# Side-chain replacements in a minibinder against a Lysinibacillus Panacea domain protein

The target was the antitoxin SocA-like Panacea domain-containing protein from Lysinibacillus.

Target sequence: MVRPYDANTIADFVIQDSSSRGTPVSNLKLQKILYFLQAKYLTEFNKKLFHNEIQKWKYGPVVPDVYFRFDHYGASNIEEVPKEIDFSEFFDFFSSQEETFLFESEDDKEEVADEDKQMIKDALTNLLPYDPFRLVHLTHEHKAWLNDSSKIANGEKDISYSDDEIRFDFITNPKFQIWSK

Starting binder sequence: SLEKLRKLVLRKLTILFLYKVGLLDPQEPTEAPEINQKIDEIAEALKEKHKDKDIEEMAKRTVAEFKALAEQ

Modelled complex:
Amino acid sequence: MVRPYDANTIADFVIQDSSSRGTPVSNLKLQKILYFLQAKYLTEFNKKLFHNEIQKWKYGPVVPDVYFRFDHYGASNIEEVPKEIDFSEFFDFFSSQEETFLFESEDDKEEVADEDKQMIKDALTNLLPYDPFRLVHLTHEHKAWLNDSSKIANGEKDISYSDDEIRFDFITNPKFQIWSK
Amino acid sequence: SLEKLRKLVLRKLTILFLYKVGLLDPQEPTEAPEINQKIDEIAEALKEKHKDKDIEEMAKRTVAEFKALAEQ
Repeated sequence: MVRPYDANTIADFVIQDSSSRGTPVSNLKLQKILYFLQAKYLTEFNKKLFHNEIQKWKYGPVVPDVYFRFDHYGASNIEEVPKEIDFSEFFDFFSSQEETFLFESEDDKEEVADEDKQMIKDALTNLLPYDPFRLVHLTHEHKAWLNDSSKIANGEKDISYSDDEIRFDFITNPKFQIWSK
Repeated sequence: SLEKLRKLVLRKLTILFLYKVGLLDPQEPTEAPEINQKIDEIAEALKEKHKDKDIEEMAKRTVAEFKALAEQ
């Protein structure tokens, strides 16, 4: 039992489970699912599911530590966890922080506890039917995002959700808890 | 499949290049239609250009071309 997890551990589980059901996710949808799973845990347990920050982007909440791992998929579905491919000889040209997540995966993988696997699977049953742009629209209605919408529209970067913001939104607006219906 | 992997590799190299030269904002999602189309067009052109090469050679050639473009 190792909560909070690395967000990539949760992302890998979501990719595996969604693909096994025949409803694979795109990167955009994955980001929204991660946000709703974090909101579920903050709402129900007052504790994070994962430790990584969630940022406020133009298309709603994003976990950058996961996003840049899959940005090359564009609008395509992520049907399996990427296998490790050694591109280290190419990284010296791209020497920037973005190069650190290219196809890095198999190294001493953290495992999701069975209790959390079941809770995530239950939430995914209700989250996976959503179109990713519908999820974007829903997150744009959340007070946490709206409070910073002018900054986001002006191109301001690195605006993070706080745990308290998320928890407050979802507790005071139970209709936002779409993982339960 | 091997063709899907080739395209993903070229798309990643394209994205990294566009970040390096300041033509892509990290906070604009690559799923956005105009951005996705731009990346896809570049990656498809590179895929056609290097269709007779294995993935490693294709990637090496692509990086060399991007290095040359970045030095302009």

All structures and binding effects here were model predictions, and experiments might show something different.

## Design 1: tyrosine 19 to arginine

Replacing the binder's tyrosine 19 with arginine was predicted to enhance affinity. In helix 1, Tyr19 had rested against target Phe68. Arg19 kept that contact and added a salt bridge to target Asp71, while binder Gln27 gained a hydrogen bond to target Asp158. A long side chain with a positive tip probably suited this pairing of an aromatic ring and an acid. The design became the running best.

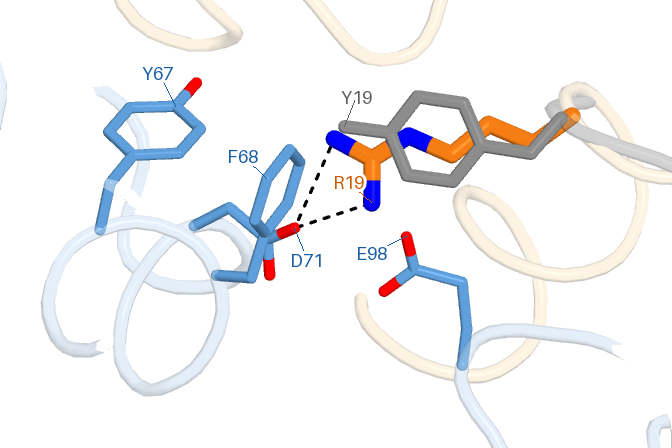
Tyrosine 19 to arginine, with the old side chain in gray, the new one in orange, and target Tyr67, Phe68, Asp71 and Glu98 in blue. Throughout, dashed lines are the polar contacts of just the one model drawn; a bond that most other predictions lack is treated as absent in the text.

## Design 2: leucine 23 to lysine and aspartate 25 to glutamate

Against the running best, leucine 23 to lysine together with aspartate 25 to glutamate was predicted to make a better binder. Both lay in the binder's loop. Position 23 made no lasting target contact with either side chain, and Glu25 retained the salt bridge to target Lys157. Binder Glu31 picked up target Tyr59, but binder Pro26 left target Phe68 and binder Gln27 lost its new hydrogen bond. These contacts did not explain the gain, and neither replacement could be credited alone. Both were carried forward.

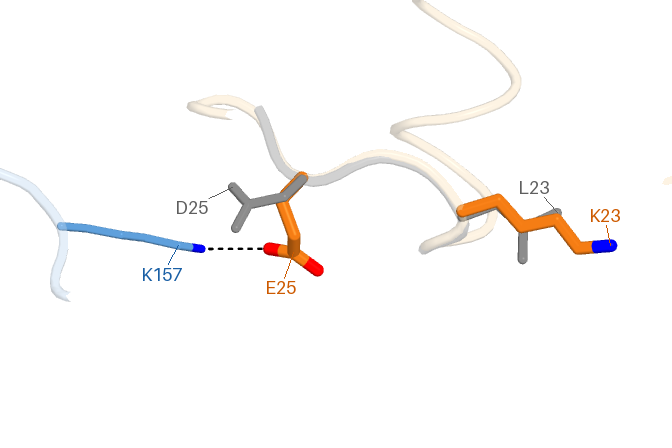
Leucine 23 to lysine and aspartate 25 to glutamate, with target Lys157.

## Design 3: valine 63 to phenylalanine and lysine 67 to tyrosine

Valine 63 to phenylalanine with lysine 67 to tyrosine left modelled binding about the same. In helix 3, binder Val63 had touched target Phe90, and the larger ring also reached target Phe93 and Phe94. Binder position 67 lay against Phe93 before and after. The wider aromatic contact brought no evident benefit, and the pair was set aside.

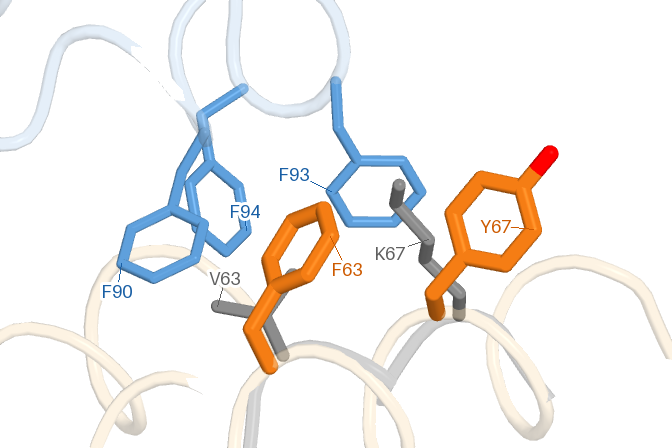
Valine 63 to phenylalanine and lysine 67 to tyrosine, with target Phe90, Phe93 and Phe94.

## Design 4: lysine 12 to methionine

The predicted affinity of the lysine 12 to methionine variant came out far behind the running best. From helix 1, binder Lys12 had formed a salt bridge with target Asp71 and a hydrogen bond to the backbone of target Phe68. Methionine still lay against target His72 and also touched target Phe87, but without an ammonium group it made neither polar interaction. That loss was the likely cause, and Lys12 stayed.

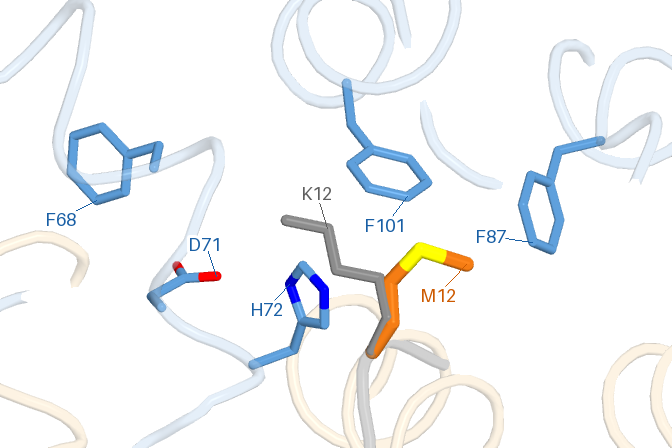
Lysine 12 to methionine, with target Phe68, Asp71, His72 and Phe87.

## Design 5: glutamate 25 to tyrosine

Glutamate 25 to tyrosine was roughly affinity-neutral in the computed complex. The loop gave up its salt bridge to target Lys157, and tyrosine found no stable partner. Binder Pro26 regained target Phe68, while binder Leu5 slipped off target Ile85. The bridge may have contributed little, or other shifts may have offset its loss. Glu25 was retained.

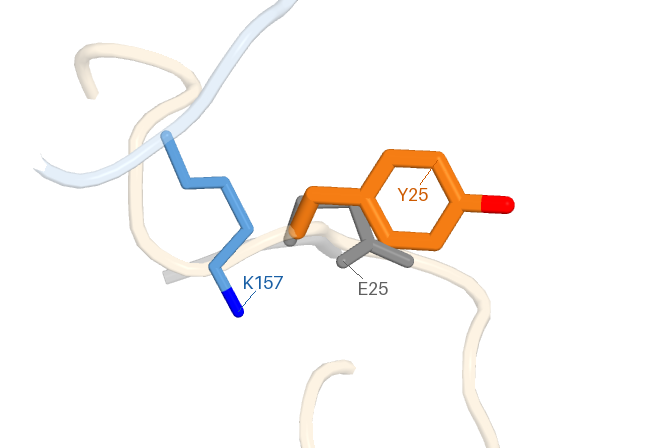
Glutamate 25 to tyrosine, with target Lys157.

## Design 6: leucine 16 to methionine and proline 29 to leucine

Leucine 16 to methionine with proline 29 to leucine was predicted to make a far poorer binder. Leu16 in helix 1 had contacted target Phe94, and Pro29 in the loop had contacted target Tyr59. The variant could not be placed reliably on the target, so its contacts were unknown. Removing proline may have loosened the loop, but the two effects could not be separated. Neither replacement was kept.

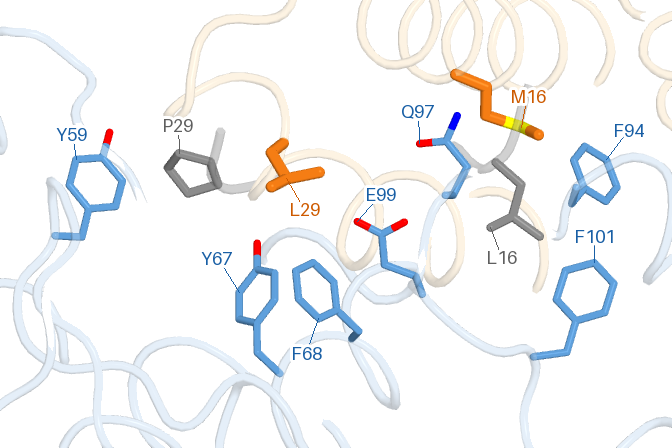
Leucine 16 to methionine and proline 29 to leucine, overlaid on the earlier design's pose, with target Tyr59, Tyr67, Phe68 and Phe94.

## Design 7: glutamine 27 to aspartate

Glutamine 27 to aspartate weakened predicted binding. In the loop, binder Gln27 had lain against target Trp57 and Lys157. Aspartate kept both contacts and even formed a salt bridge with Lys157, so the contacts did not account for the decline. One possibility was that a negative charge sat poorly near target Glu156 and Asp158. Gln27 remained.

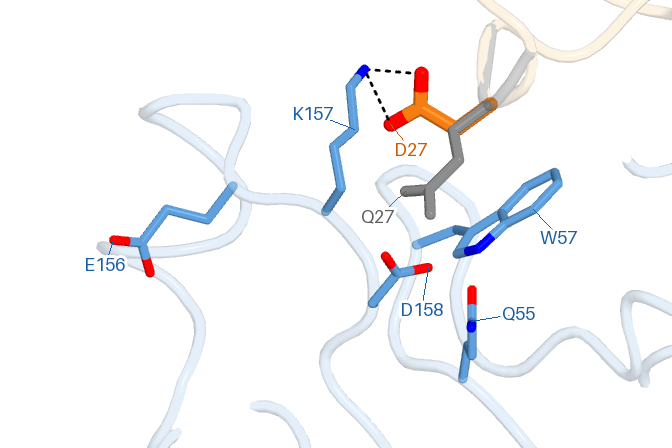
Glutamine 27 to aspartate, with target Trp57, Glu156, Lys157 and Asp158.

## Design 8: glutamine 27 to glutamate and glutamate 31 to threonine

With glutamine 27 to glutamate and glutamate 31 to threonine, computed affinity fell far behind the running best. Binder Glu27 stayed against target Trp57 and Lys157 and hydrogen-bonded to the backbone of target Asp158, but brought its charge close to that residue's own acid. Farther along the loop, binder Glu31 had touched target Leu28, Tyr59 and Ala75 and hydrogen-bonded to target Tyr67. The shorter threonine reached only target Gly74. Repulsion and lost contacts could both have contributed, and the pair was dropped.

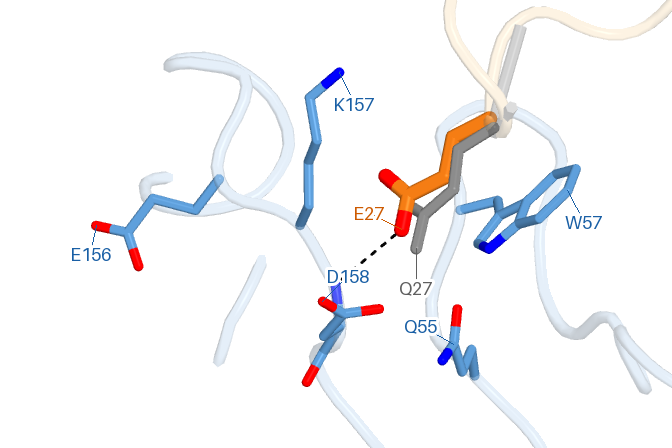
Glutamine 27 to glutamate, with target Trp57, Glu156, Lys157 and Asp158.

## Design 9: glutamate 31 to valine

Glutamate 31 to valine was predicted to reduce affinity sharply. No dependable bound arrangement emerged. Being short, branched and nonpolar, valine presumably could match neither glutamate's reach toward target Leu28, Tyr59 and Ala75 nor its hydrogen bond to target Tyr67. The running best was unchanged.

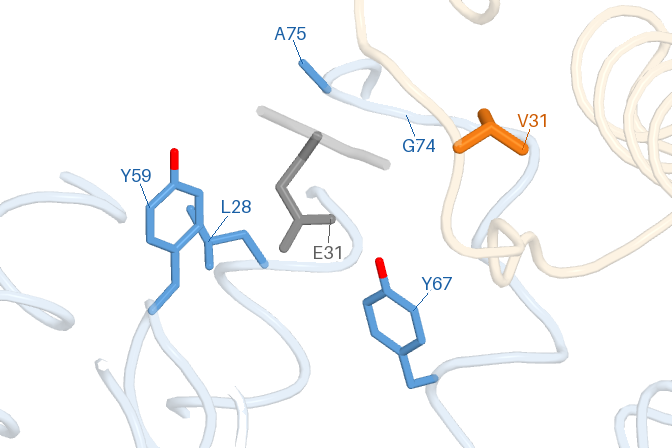
Glutamate 31 to valine, overlaid on the earlier design's pose, with target Leu28, Tyr59, Tyr67 and Ala75.

## Design 10: glutamate 31 to glutamine

Against the running best, glutamate 31 to glutamine gave a poorer predicted binder. Glutamine still reached target Leu28 and Ala75 and added Gly74, but lost the hydrogen bond to target Tyr67. Both it and binder Ala32 came away from target Tyr59. Since glutamine is about the size of glutamate, the result suggested that the carboxylate itself mattered. Glu31 stayed.

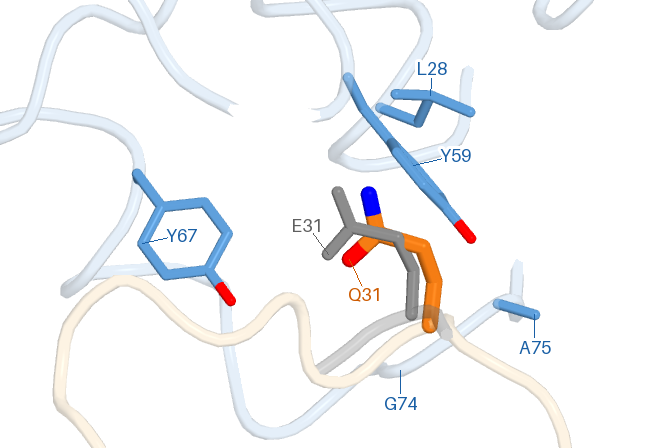
Glutamate 31 to glutamine, with target Leu28, Tyr59, Tyr67, Gly74 and Ala75.

## Design 11: proline 26 to histidine

Proline 26 to histidine strengthened modelled binding. In the loop, binder Pro26 had only grazed target Trp57, Phe68 and Lys157. Histidine settled against Phe68, and binder Val63 gained contact with target Phe93. Proline had touched Phe68 in several designs that did not improve, so the benefit may have come from how the flat imidazole ring fitted there. This design became the running best.

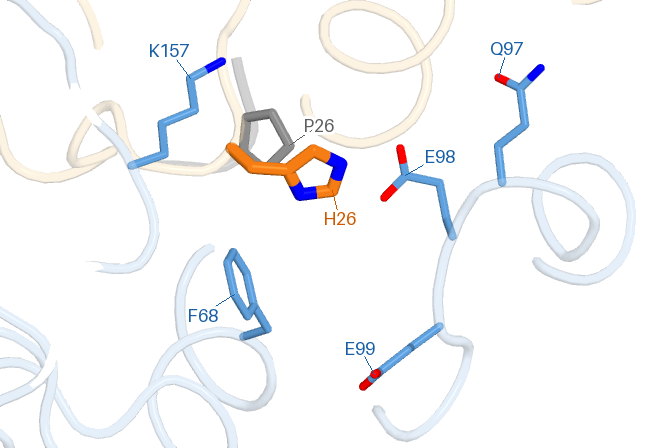
Proline 26 to histidine, with target Phe68, Gln97, Glu98, Glu99 and Lys157.

## Design 12: proline 29 to valine

The predicted affinity of the proline 29 to valine variant came out behind the running best. Binder Pro29 had rested on target Lys58 and Tyr59. Valine kept Tyr59 and exchanged Lys58 for target Trp57 and Tyr67. Nearby, binder Glu31 moved off target Tyr59 and Ala75, toward Gly74 and the Leu28 backbone. Proline's rigid ring probably helped shape the loop, a reading also consistent with the earlier pair that put leucine here. Pro29 was kept.

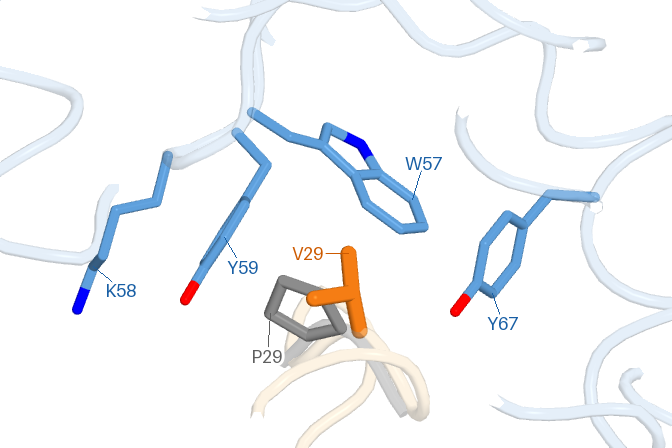
Proline 29 to valine, with target Trp57, Lys58, Tyr59 and Tyr67.

## Design 13: threonine 30 to arginine and glutamate 31 to valine

Threonine 30 to arginine with glutamate 31 to valine greatly reduced expected affinity. Binder Thr30 had tied the loop down through hydrogen bonds to target Tyr67 and the backbone of target Asp71. The variant's position on the target was too uncertain to interpret. Valine at position 31 had already caused a large drop alone, so arginine's share was unknown. Neither replacement was adopted.

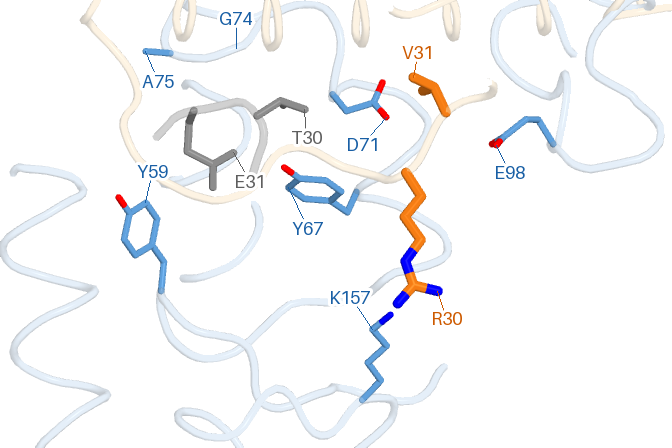
Threonine 30 to arginine and glutamate 31 to valine, overlaid on the earlier design's pose, with target Tyr59, Tyr67, Asp71 and Ala75.

## Design 14: leucine 5 to phenylalanine

Leucine 5 to phenylalanine was predicted to leave the binder about as good as the running best. Early in helix 1, Leu5 had just brushed target Val81 and Ile85. Phenylalanine reached target Pro82, Ile85 and Phe103, while binder Val63 lost target Phe93. Extra hydrophobic contact here seemed to offer little net return, and Leu5 remained.

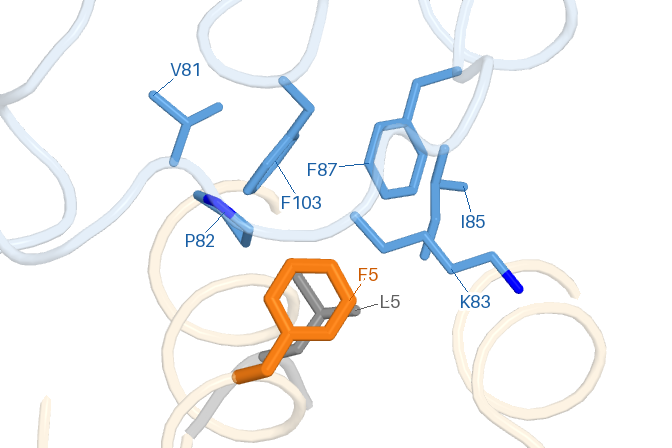
Leucine 5 to phenylalanine, with target Val81, Pro82, Ile85 and Phe103.

## Design 15: alanine 32 to aspartate

Alanine 32 to aspartate left computed binding essentially unchanged. This loop position kept its contact with target Tyr59, and gained a hydrogen bond to it and a salt bridge to target Lys58. The cost of stripping water from the charged groups may have cancelled those additions. Ala32 stayed.

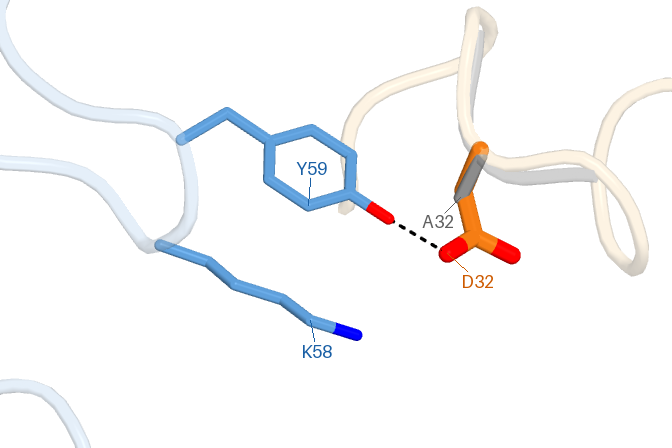
Alanine 32 to aspartate, with target Lys58 and Tyr59.

## Design 16: glutamate 31 to glutamine, with His26 in place

The predicted affinity of glutamate 31 to glutamine, now in the binder carrying His26, came out far behind the running best. Glutamine held target Tyr59 and Ala75 but lost target Leu28 and, again, the hydrogen bond to target Tyr67. That shared loss supported a role for the carboxylate, although the contacts did not clearly explain the larger penalty this time. Glu31 was retained.

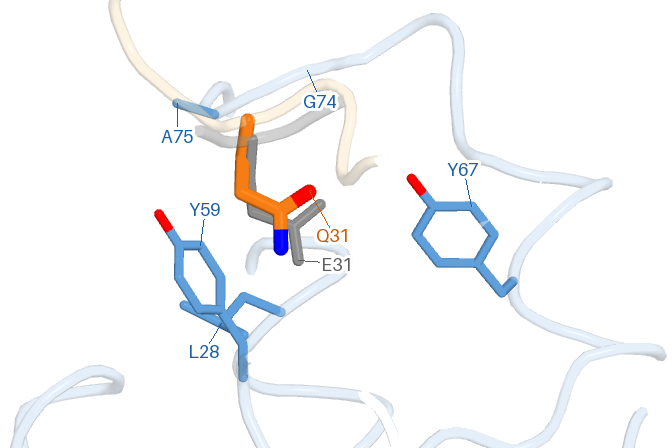
Glutamate 31 to glutamine, with target Leu28, Tyr59, Tyr67, Gly74 and Ala75.

## The resulting binder and the target's preferences

Design 11 was the best overall, with predicted binding far better than that of the starting binder. It carried tyrosine 19 to arginine, leucine 23 to lysine, aspartate 25 to glutamate and proline 26 to histidine.

Final binder sequence: SLEKLRKLVLRKLTILFLRKVGKLEHQEPTEAPEINQKIDEIAEALKEKHKDKDIEEMAKRTVAEFKALAEQ

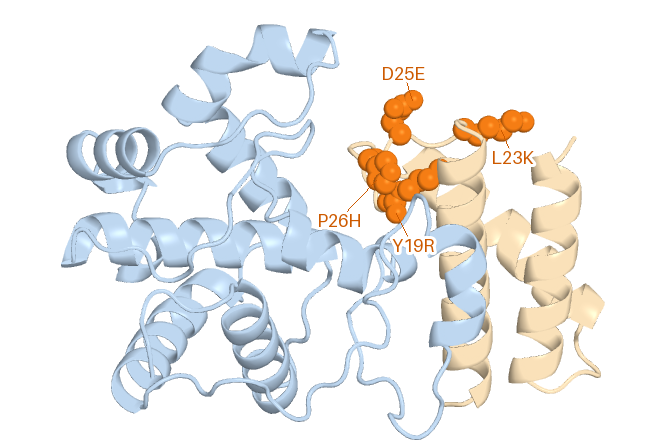
The whole final complex, with the target in pale blue, the binder in pale orange, and side chains that differ from the start as orange spheres.

In helix 1, the predictions favored long, positive side chains at binder positions 12 and 19, facing target Phe68 and Asp71. In the loop, they favored histidine at 26, neutral glutamine at 27, proline at 29 and especially glutamate at 31. Binder Thr30 supplied further hydrogen bonds but was never replaced alone.

Binder Leu8, Val9, Leu13 and Leu16 provided nonpolar contact with target Tyr73, Phe87 and Phe94, while helix 3 covered target Phe90 and Phe93. The larger aromatic residues tried at binder positions 5, 63 and 67 brought no predicted gain, and removing a salt bridge at 25 or adding one at 32 made little difference.

The predictions argued against removing the charge at binder position 12, placing an acid at 27, giving up the proline at 29, or exchanging Glu31 even for a residue as similar as glutamine.